The binder covers a largely hydrophobic surface on a bacterial nucleotidyltransferase domain-containing protein. A helix bearing leucine, isoleucine and valine forms one side, a strand crosses the middle, and a proline and phenylalanine lie at the far side, with charged residues around the rim. The binder, a 65-residue minibinder, meets this surface with its second and third helices and the loop between them.

Target sequence: MDKLKRAIECIKKYNPEKIILFSSYACGEIDEYSNMNFVVIKRTDKRFLERLIEVVKFIDNDLGHVNIFVYTPEEFEDMIKTANPFILQALKEGKVVYELEKENQNTVK

Starting binder: SLEEAIEKVKNPEIRSRLLQAFRQFIFFQSYFGKRGFSEEDIRKLEKMARKWEKELIEEVEKELQ

The two are predicted to dock like this:
């Protein structure tokens, strides 16, 4: 079973624009299980915590510890522009594992 | 404490999701403790953590009303 692929498929049910997997150091004593860390780019008017509450509804309980940080495209671009240390580290350690094509987003209008 | 307040939330599904948010907040706070970030970068991360903590507290208080 590929837990990573399953986690990506679960997050895709949230309909994000982009999913970035990143590797980060976790507190080893607390997180003995495999940790998957994601930055998820999603257009939404919801507050940061509400985004987490919504996306975790799609995550299967048996996937273990999954950390999901949801930002809007505008927030993500601003964090890069201002050299936000969390986003820069996540991009340095990570890779895009899913991205919605721009043409699909533009056709909503 | 915030964790103790979350444990008082009656709806078990909401409580579980808030506990996950709390654990992710703790992970975020520890994420940078041993990575050698500068004091300036740590201050930026602490500001992010305080904003996140405020939202979590507000949501927990709403659920306990």
């Amino acid at each position: 079973m590929d837990k990573l692929k399953r986690a990506i498929e679960c997050i895709k049910k949230y309909n994000p624009e982009k999913i970035i997997l990143f590797s980060s150091y976790a507190c080893g004593e607390i997180d003995e299980y495999s940790n998957m860390n994601f930055v998820v780019i999603k257009r939404t008017d919801k507050r940061f915590l509400e985004r987490l509450i919504e996306v975790v509804k799609f995550i299967d309980n048996d996937l273990g510890h999954v950390n999901i940080f949801v930002y809007t495209p505008e927030e993500f671009e601003d964090m890069i522009k201002t050299a936000n240390p969390f986003i820069l580290q996540a991009l340095k350690e990570g890779k895009v594992v899913y991205e919605l094509e721009k043409e699909n987003q533009n056709t909503v209008k | 404490s915030l964790e103790e307040a979350i444990e008082k939330v009656k709806n078990p599904e909401i409580r579980s999701r808030l506990l996950q948010a709390f654990r992710q907040f703790i992970f975020f706070q520890s994420y940078f403790g041993k990575r050698g970030f500068s004091e300036e970068d740590i201050r930026k991360l602490e500001k992010m953590a305080r904003k996140w903590e405020k939202e979590l507290i507000e949501e927990v208080e709403k659920e306990l009303q």

All structures and binding outcomes here come from computation, and none has been measured. Each variant is made from the running best, initially the starting binder, and compared with it.

## Position 24

What happens with threonine in place of Gln24? This second-helix glutamine touches the target's Leu52, Asn67, Ile68 and Phe69, and hydrogen-bonds to the Ile68 backbone.

Predicted binding is stronger, and the variant becomes the running best. Threonine gives up Ile68, keeps the other neighbours and hydrogen-bonds to the target's His65 and Asn67. The binder's Ala21 now reaches target Leu52, and its Phe27 reaches target Phe22, so a shorter polar side chain may let the helix settle closer.

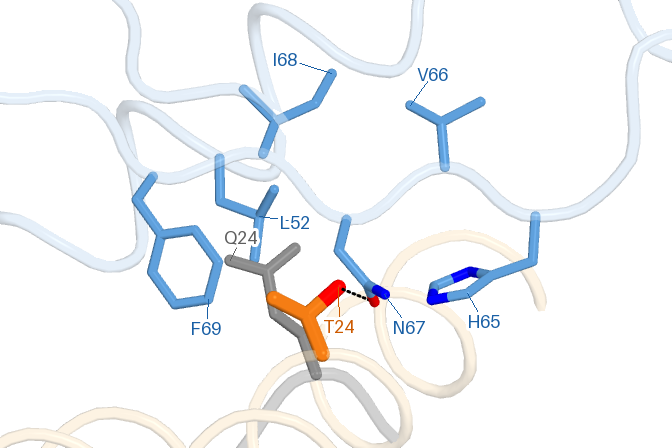
Threonine in place of Gln24 near target Leu52, His65, Asn67 and Phe69, with the old side chain gray, the new one orange and target residues blue. Dashes in these pictures mark polar contacts in a single prediction; the text follows the consensus of the predictions, so the two can differ.

## Positions 21, 24 and 27

How does the binder fare with valine in place of Ala21, serine in place of Thr24 and methionine in place of Phe27? Ala21 and Thr24 have the contacts just described, while Phe27 lies against the target's Phe22, Asn37, Asn67 and Phe69.

Predicted binding is about the same, so the running best stands. Valine adds target Ile53, and methionine keeps the ring's neighbours. Serine loses target Leu52 and exchanges threonine's hydrogen bonds for one to the Ile68 backbone. Gains and losses may cancel.

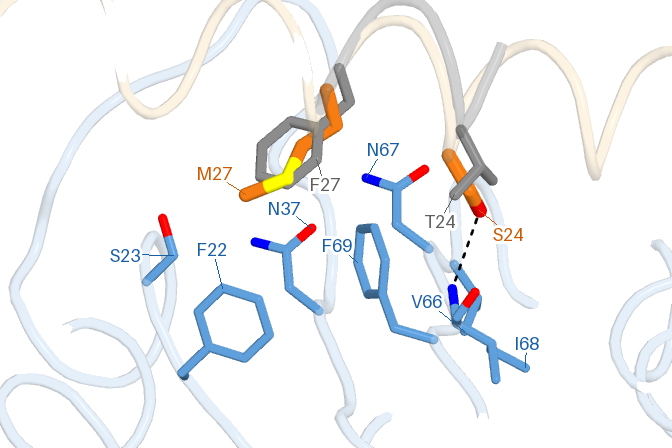
Serine in place of Thr24 and methionine in place of Phe27, with target Phe22, Asn37, Asn67, Ile68 and Phe69.

## Position 45

What does valine in place of Leu45 do? This third-helix leucine rests on the target's Pro85 and Phe86.

The change is predicted to diminish binding and is dropped. Valine only grazes Pro85 and loses Phe86. It is hydrophobic too, but probably too short to span the gap.

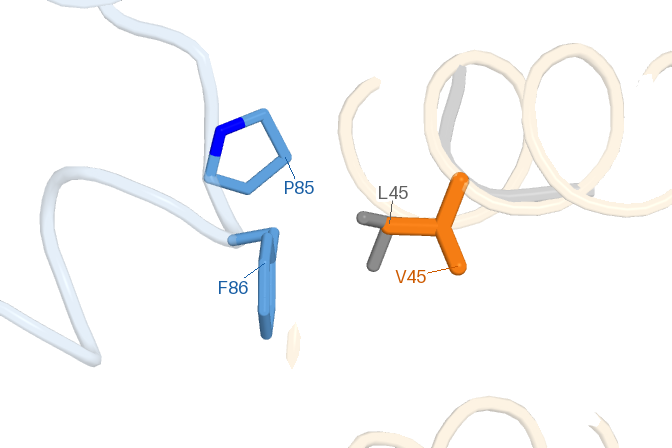
Valine in place of Leu45, beside target Pro85 and Phe86.

## Position 17

What follows from tyrosine in place of Arg17? The arginine, on the second helix, lies along the target's Ile53, Val56 and Lys57.

The change is predicted to be tolerated, without advancing the running best. Tyrosine touches the same residues, suggesting that nonpolar contact matters more here than charge.

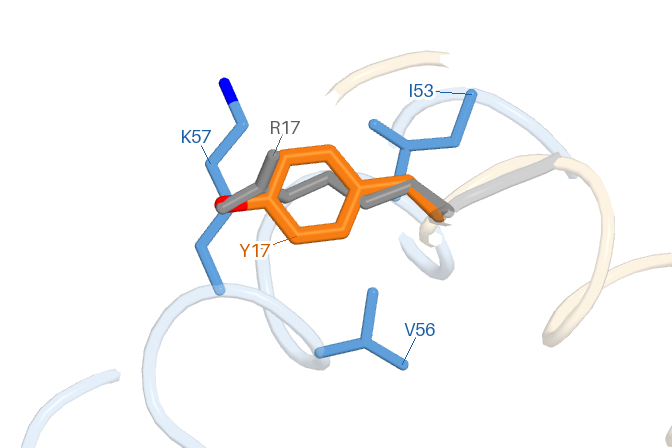
Tyrosine in place of Arg17, with target Ile53, Val56 and Lys57.

## Position 20

Does asparagine in place of Gln20, which touches the target's Val56 from the second helix, alter the picture?

The predicted effect is negligible, and Gln20 stays. Asparagine keeps Val56 and hydrogen-bonds to target His65. An exposed hydrogen bond may gain little because it replaces bonds to water.

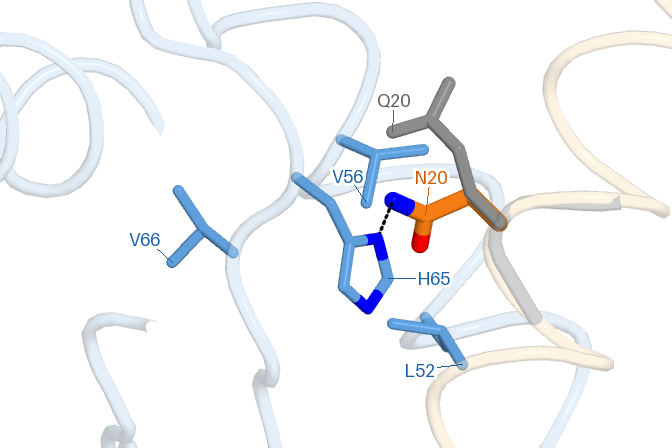
Asparagine in place of Gln20, near target Val56 and His65.

## Positions 17, 31 and 55

What comes of leucine in place of Arg17, glutamate in place of Tyr31 and aspartate in place of Glu55? Arg17 lies on the target helix. Tyr31 contacts the target's Phe22, Phe86, Gln89 and Glu93, hydrogen-bonding to the last. Glu55 forms a salt bridge with target Arg47 and hydrogen-bonds to the backbone of target Phe48 and Leu49.

Predicted binding is much weaker, and the variant is discarded. Leucine loses target Ile53, the new glutamate finds no lasting partner, and aspartate merely brushes target Arg47 and Leu49. Losing the ring, bringing an acid near Glu93 and shortening the reach to the backbone could all contribute, but their shares cannot be separated.

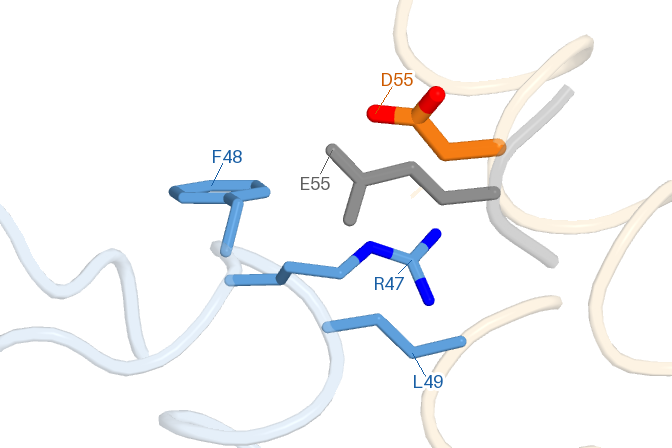
Aspartate in place of Glu55, with target Arg47, Phe48 and Leu49.

## Position 48

How about valine in place of Met48, a third-helix residue that touches the target's Phe86?

This is predicted to be highly damaging, so Met48 stays. Valine makes no consistent contact with the target. Methionine's long, flexible chain probably fills space beside Phe86 that a short, branched one leaves empty.

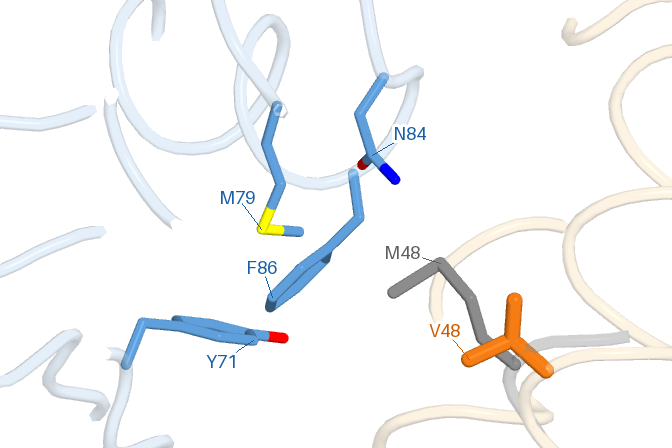
Valine in place of Met48, with target Tyr71, Met79, Asn84 and Phe86.

## Positions 17, 20 and 35

What is the result of leucine in place of Arg17, serine in place of Gln20 and methionine in place of Arg35? The first two residues share the target's Val56. Arg35, in the loop, touches target Gln89 and forms a salt bridge with Glu93.

Predicted binding hardly moves, and none of the changes is kept. Leucine retains arginine's neighbours, serine trades Val56 for a hydrogen bond to target His65, and methionine keeps Gln89 without the salt bridge. That bridge seems dispensable in this combination.

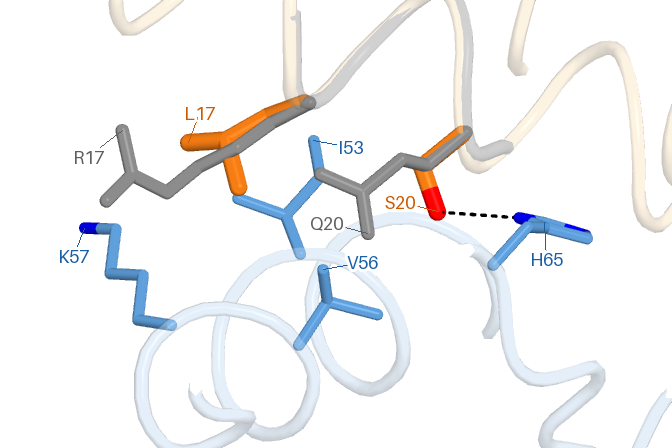
Leucine in place of Arg17 and serine in place of Gln20, with target Ile53, Val56, Lys57 and His65.

## Position 55

What happens with glutamine in place of Glu55, the third-helix partner of target Arg47 and the backbone beside it?

The change is predicted to be tolerated, though it is not adopted. Glutamine loses the salt bridge and the hydrogen bond to target Phe48, but still touches Arg47 and bonds to the Leu49 backbone. Length and hydrogen bonding may count for more than charge.

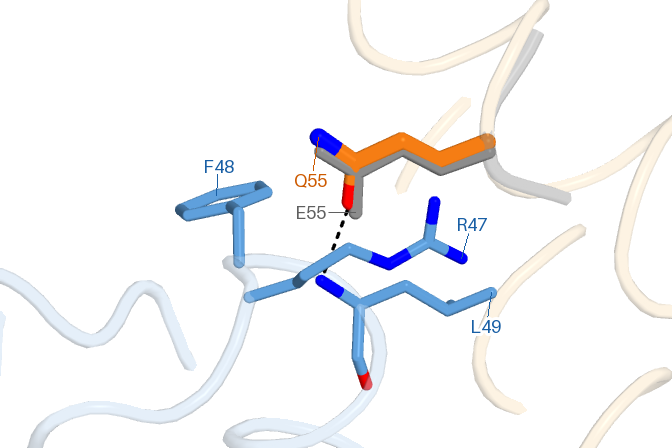
Glutamine in place of Glu55, with target Arg47, Phe48 and Leu49.

## Position 52

How does phenylalanine in place of Trp52 fare? From the third helix, the tryptophan touches the target's Phe48 and Phe69.

It is predicted to boost binding greatly, making this the running best. The new ring keeps Phe48 and exchanges Phe69 for the target's Leu52. A smaller, wholly nonpolar ring probably fits this hydrophobic patch more comfortably.

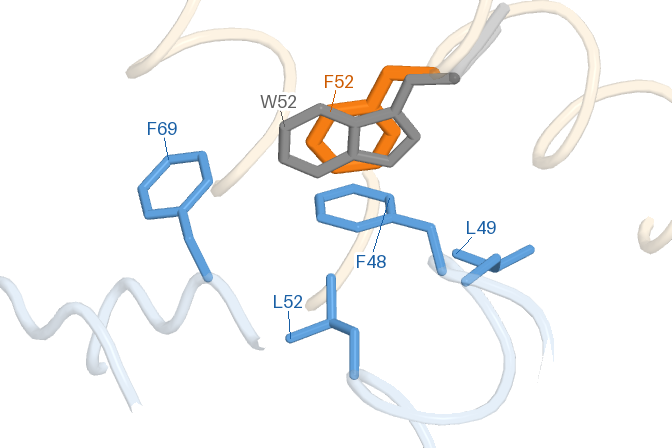
Phenylalanine in place of Trp52, among target Phe48, Leu49, Leu52 and Phe69.

## Position 20 again

With the binder's Phe52 installed, what does asparagine in place of Gln20 do? The glutamine still touches target Val56.

Predicted binding is again essentially unchanged, and Gln20 remains. Asparagine hydrogen-bonds to target His65, but the binder's Thr24 loses its own bond to that residue and, like Ala21, its contact with target Leu52. This looks like an even trade.

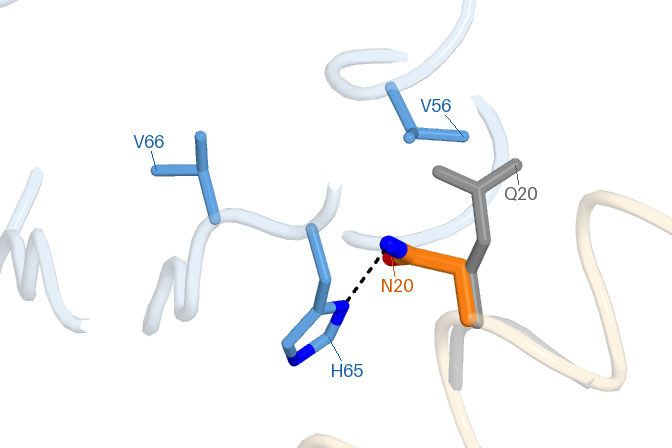
Asparagine in place of Gln20, with target Val56, His65 and Val66.

## Position 27

What about tryptophan in place of Phe27, whose ring meets the target's Phe22, Asn37, Asn67 and Phe69?

The predicted effect is neutral, so Phe27 stays. Tryptophan keeps the same neighbours, while the binder's Glu55 loses its salt bridge elsewhere. The site appears to have room for a larger ring without rewarding it.

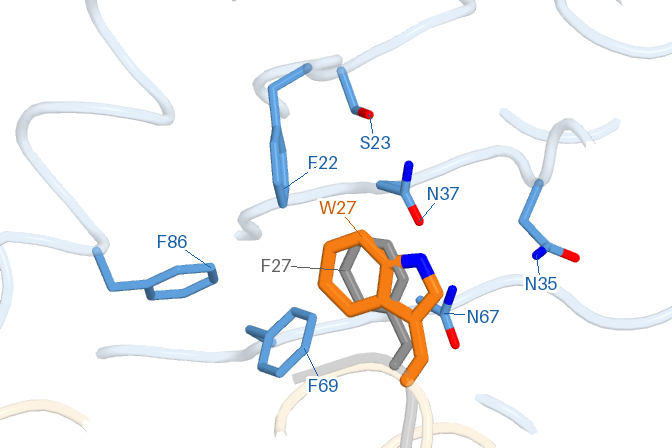
Tryptophan in place of Phe27, with target Phe22, Asn37, Asn67 and Phe69.

## Positions 21, 45 and 56

What follows from methionine in place of Ala21, tryptophan in place of Leu45 and valine in place of Leu56? Ala21 touches target Leu52, Leu45 touches target Pro85 and Phe86, and Leu56 touches target Leu49.

The predicted effect is strongly negative, and the variant is set aside. Its placement on the target is too uncertain to read contacts from. Crowding by the larger side chains or a gap left by valine is plausible, but no single change can be blamed.

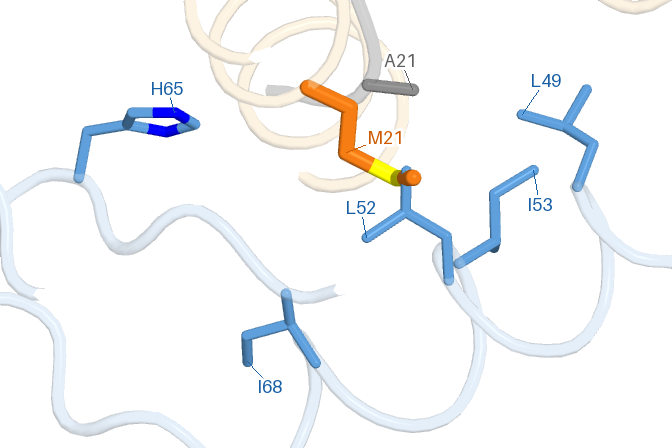
Methionine in place of Ala21, overlaid on the running best's pose, with target Leu49, Leu52 and Ile53.

## Positions 27, 55 and 58

How does the binder respond to tryptophan in place of Phe27, lysine in place of Glu55 and phenylalanine in place of Glu58? Phe27 sits by the target strand, and both glutamates form salt bridges with target Arg47.

Predicted binding is weaker, and the running best holds. Tryptophan keeps its predecessor's contacts. Lysine touches target Phe48 and Leu49 without a backbone hydrogen bond, and phenylalanine scarcely reaches Arg47, which pairs with the binder's Glu59 instead. Since the tryptophan alone is tolerated, the cost probably comes from the other changes, which remove acids and add positive charge near Arg47.

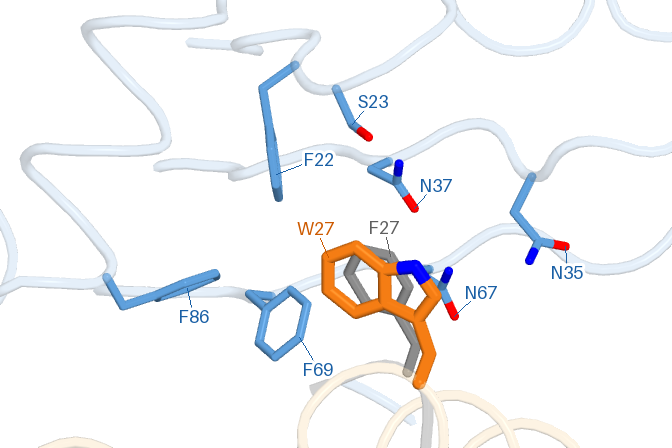
Tryptophan in place of Phe27, shown with target Phe22, Asn37, Asn67 and Phe69.

## Positions 17, 44 and 59

What comes of tyrosine in place of Arg17, valine in place of Lys44 and arginine in place of Glu59? Arg17 now touches target Ile53 and Lys57. On the third helix, Lys44 touches target Pro85 and Glu59 touches target Leu49.

Together they are predicted to be advantageous, and all enter the running best. Tyrosine adds target Val56, valine keeps Pro85, and arginine adds target Ile53 and a salt bridge with Glu50. Offering Glu50 an opposite charge is a plausible benefit, though the credit belongs to the combination.

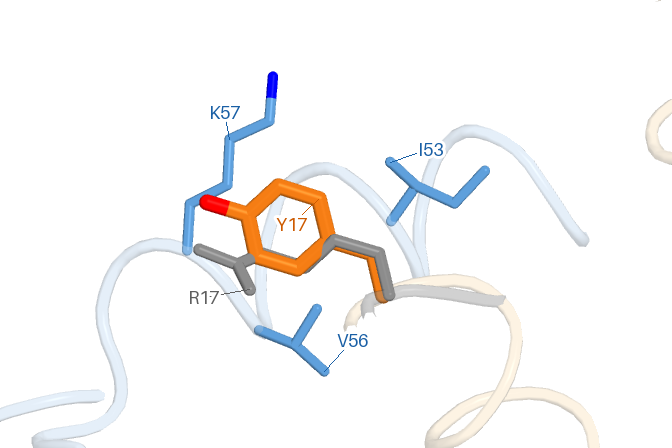
Tyrosine in place of Arg17, against target Ile53, Val56 and Lys57.

## Position 58

What does aspartate in place of Glu58 do? The glutamate forms a salt bridge with target Arg47 late in the third helix.

Predicted binding stays level, and Glu58 is retained. The shorter acid has no persistent target contact, so this peripheral bridge probably contributes little.

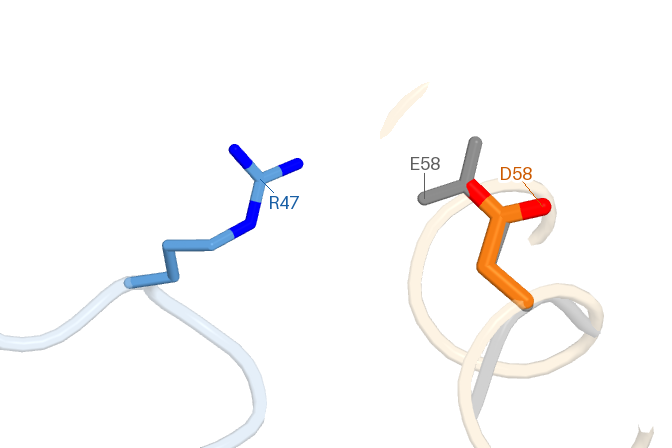
Aspartate in place of Glu58, near target Arg47.

## Position 37

What happens with lysine in place of Phe37, a loop residue covering the target's Pro85 and Gln89?

The change is predicted to be tolerated but is not carried forward. Lysine only skims Gln89, and the binder's Arg35 loses its contacts with target Gln89 and Glu93. The contacts do not explain why these losses cost so little.

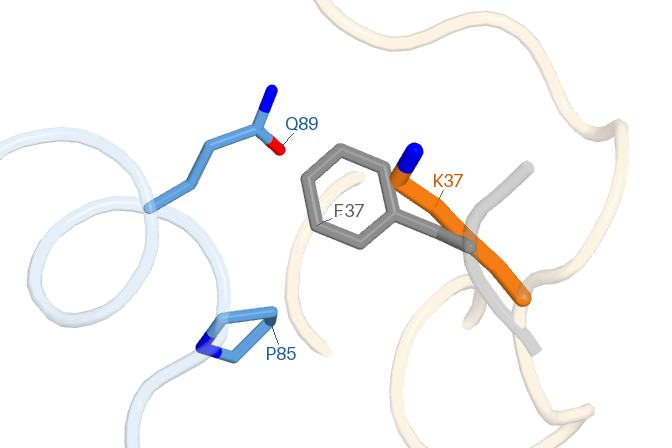
Lysine in place of Phe37, with target Pro85 and Gln89.

## Position 45 again

How does phenylalanine in place of Leu45 fare against the leucine's partners, target Pro85 and Phe86?

There is no appreciable difference in predicted binding, and Leu45 stays. Unlike valine, phenylalanine reaches both partners, which supports the idea that sufficient length matters here.

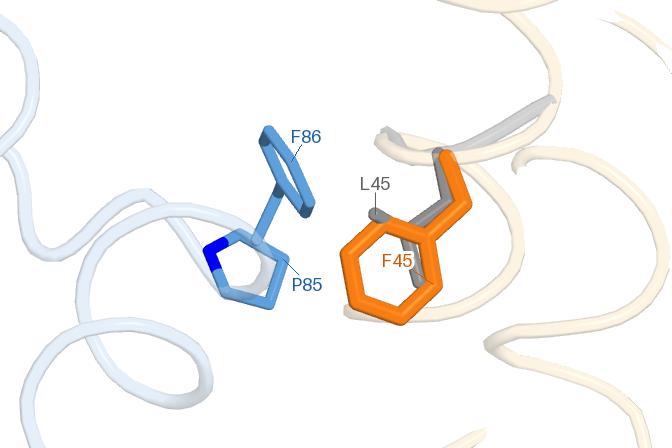
Phenylalanine in place of Leu45, beside target Pro85 and Phe86.

## What the target wants

The best design overall carries Tyr17, Thr24, Val44, Phe52 and Arg59. Its interface is modelled with confidence, and its predicted binding is much stronger than the starting binder's.

Final binder: SLEEAIEKVKNPEIRSYLLQAFRTFIFFQSYFGKRGFSEEDIRVLEKMARKFEKELIERVEKELQ

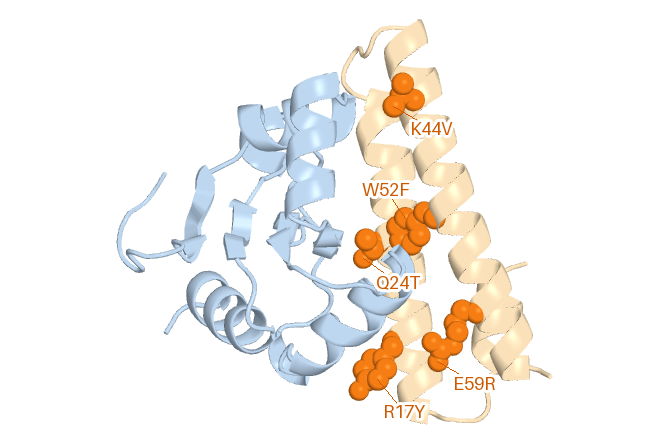
The final complex, with the target pale blue, the binder pale orange and side chains that differ from the start as orange spheres.

The predictions favor a well-fitted hydrophobic centre. Binder position 52 prefers phenylalanine to tryptophan against target Phe48 and Leu52. Positions 45 and 48 need nonpolar side chains long enough to reach target Phe86: leucine or phenylalanine at 45, methionine at 48. Position 24 favors a small polar residue, with threonine bonding to target His65 and Asn67, while position 27 accepts several large nonpolar ones. Binder Phe28, Tyr31 and Leu56 also line the interface, though none is tested alone.

At the rim, the predictions favor Tyr17, Val44 and Arg59 as a set, and glutamate or glutamine at binder position 55 to reach the target backbone. Positions 20, 35, 37 and 58 look more forgiving. Avoid valine at 45 or 48, and be wary of combinations that strip away the Tyr31 ring, remove both acids facing target Arg47, or resize several hydrophobic contacts at once.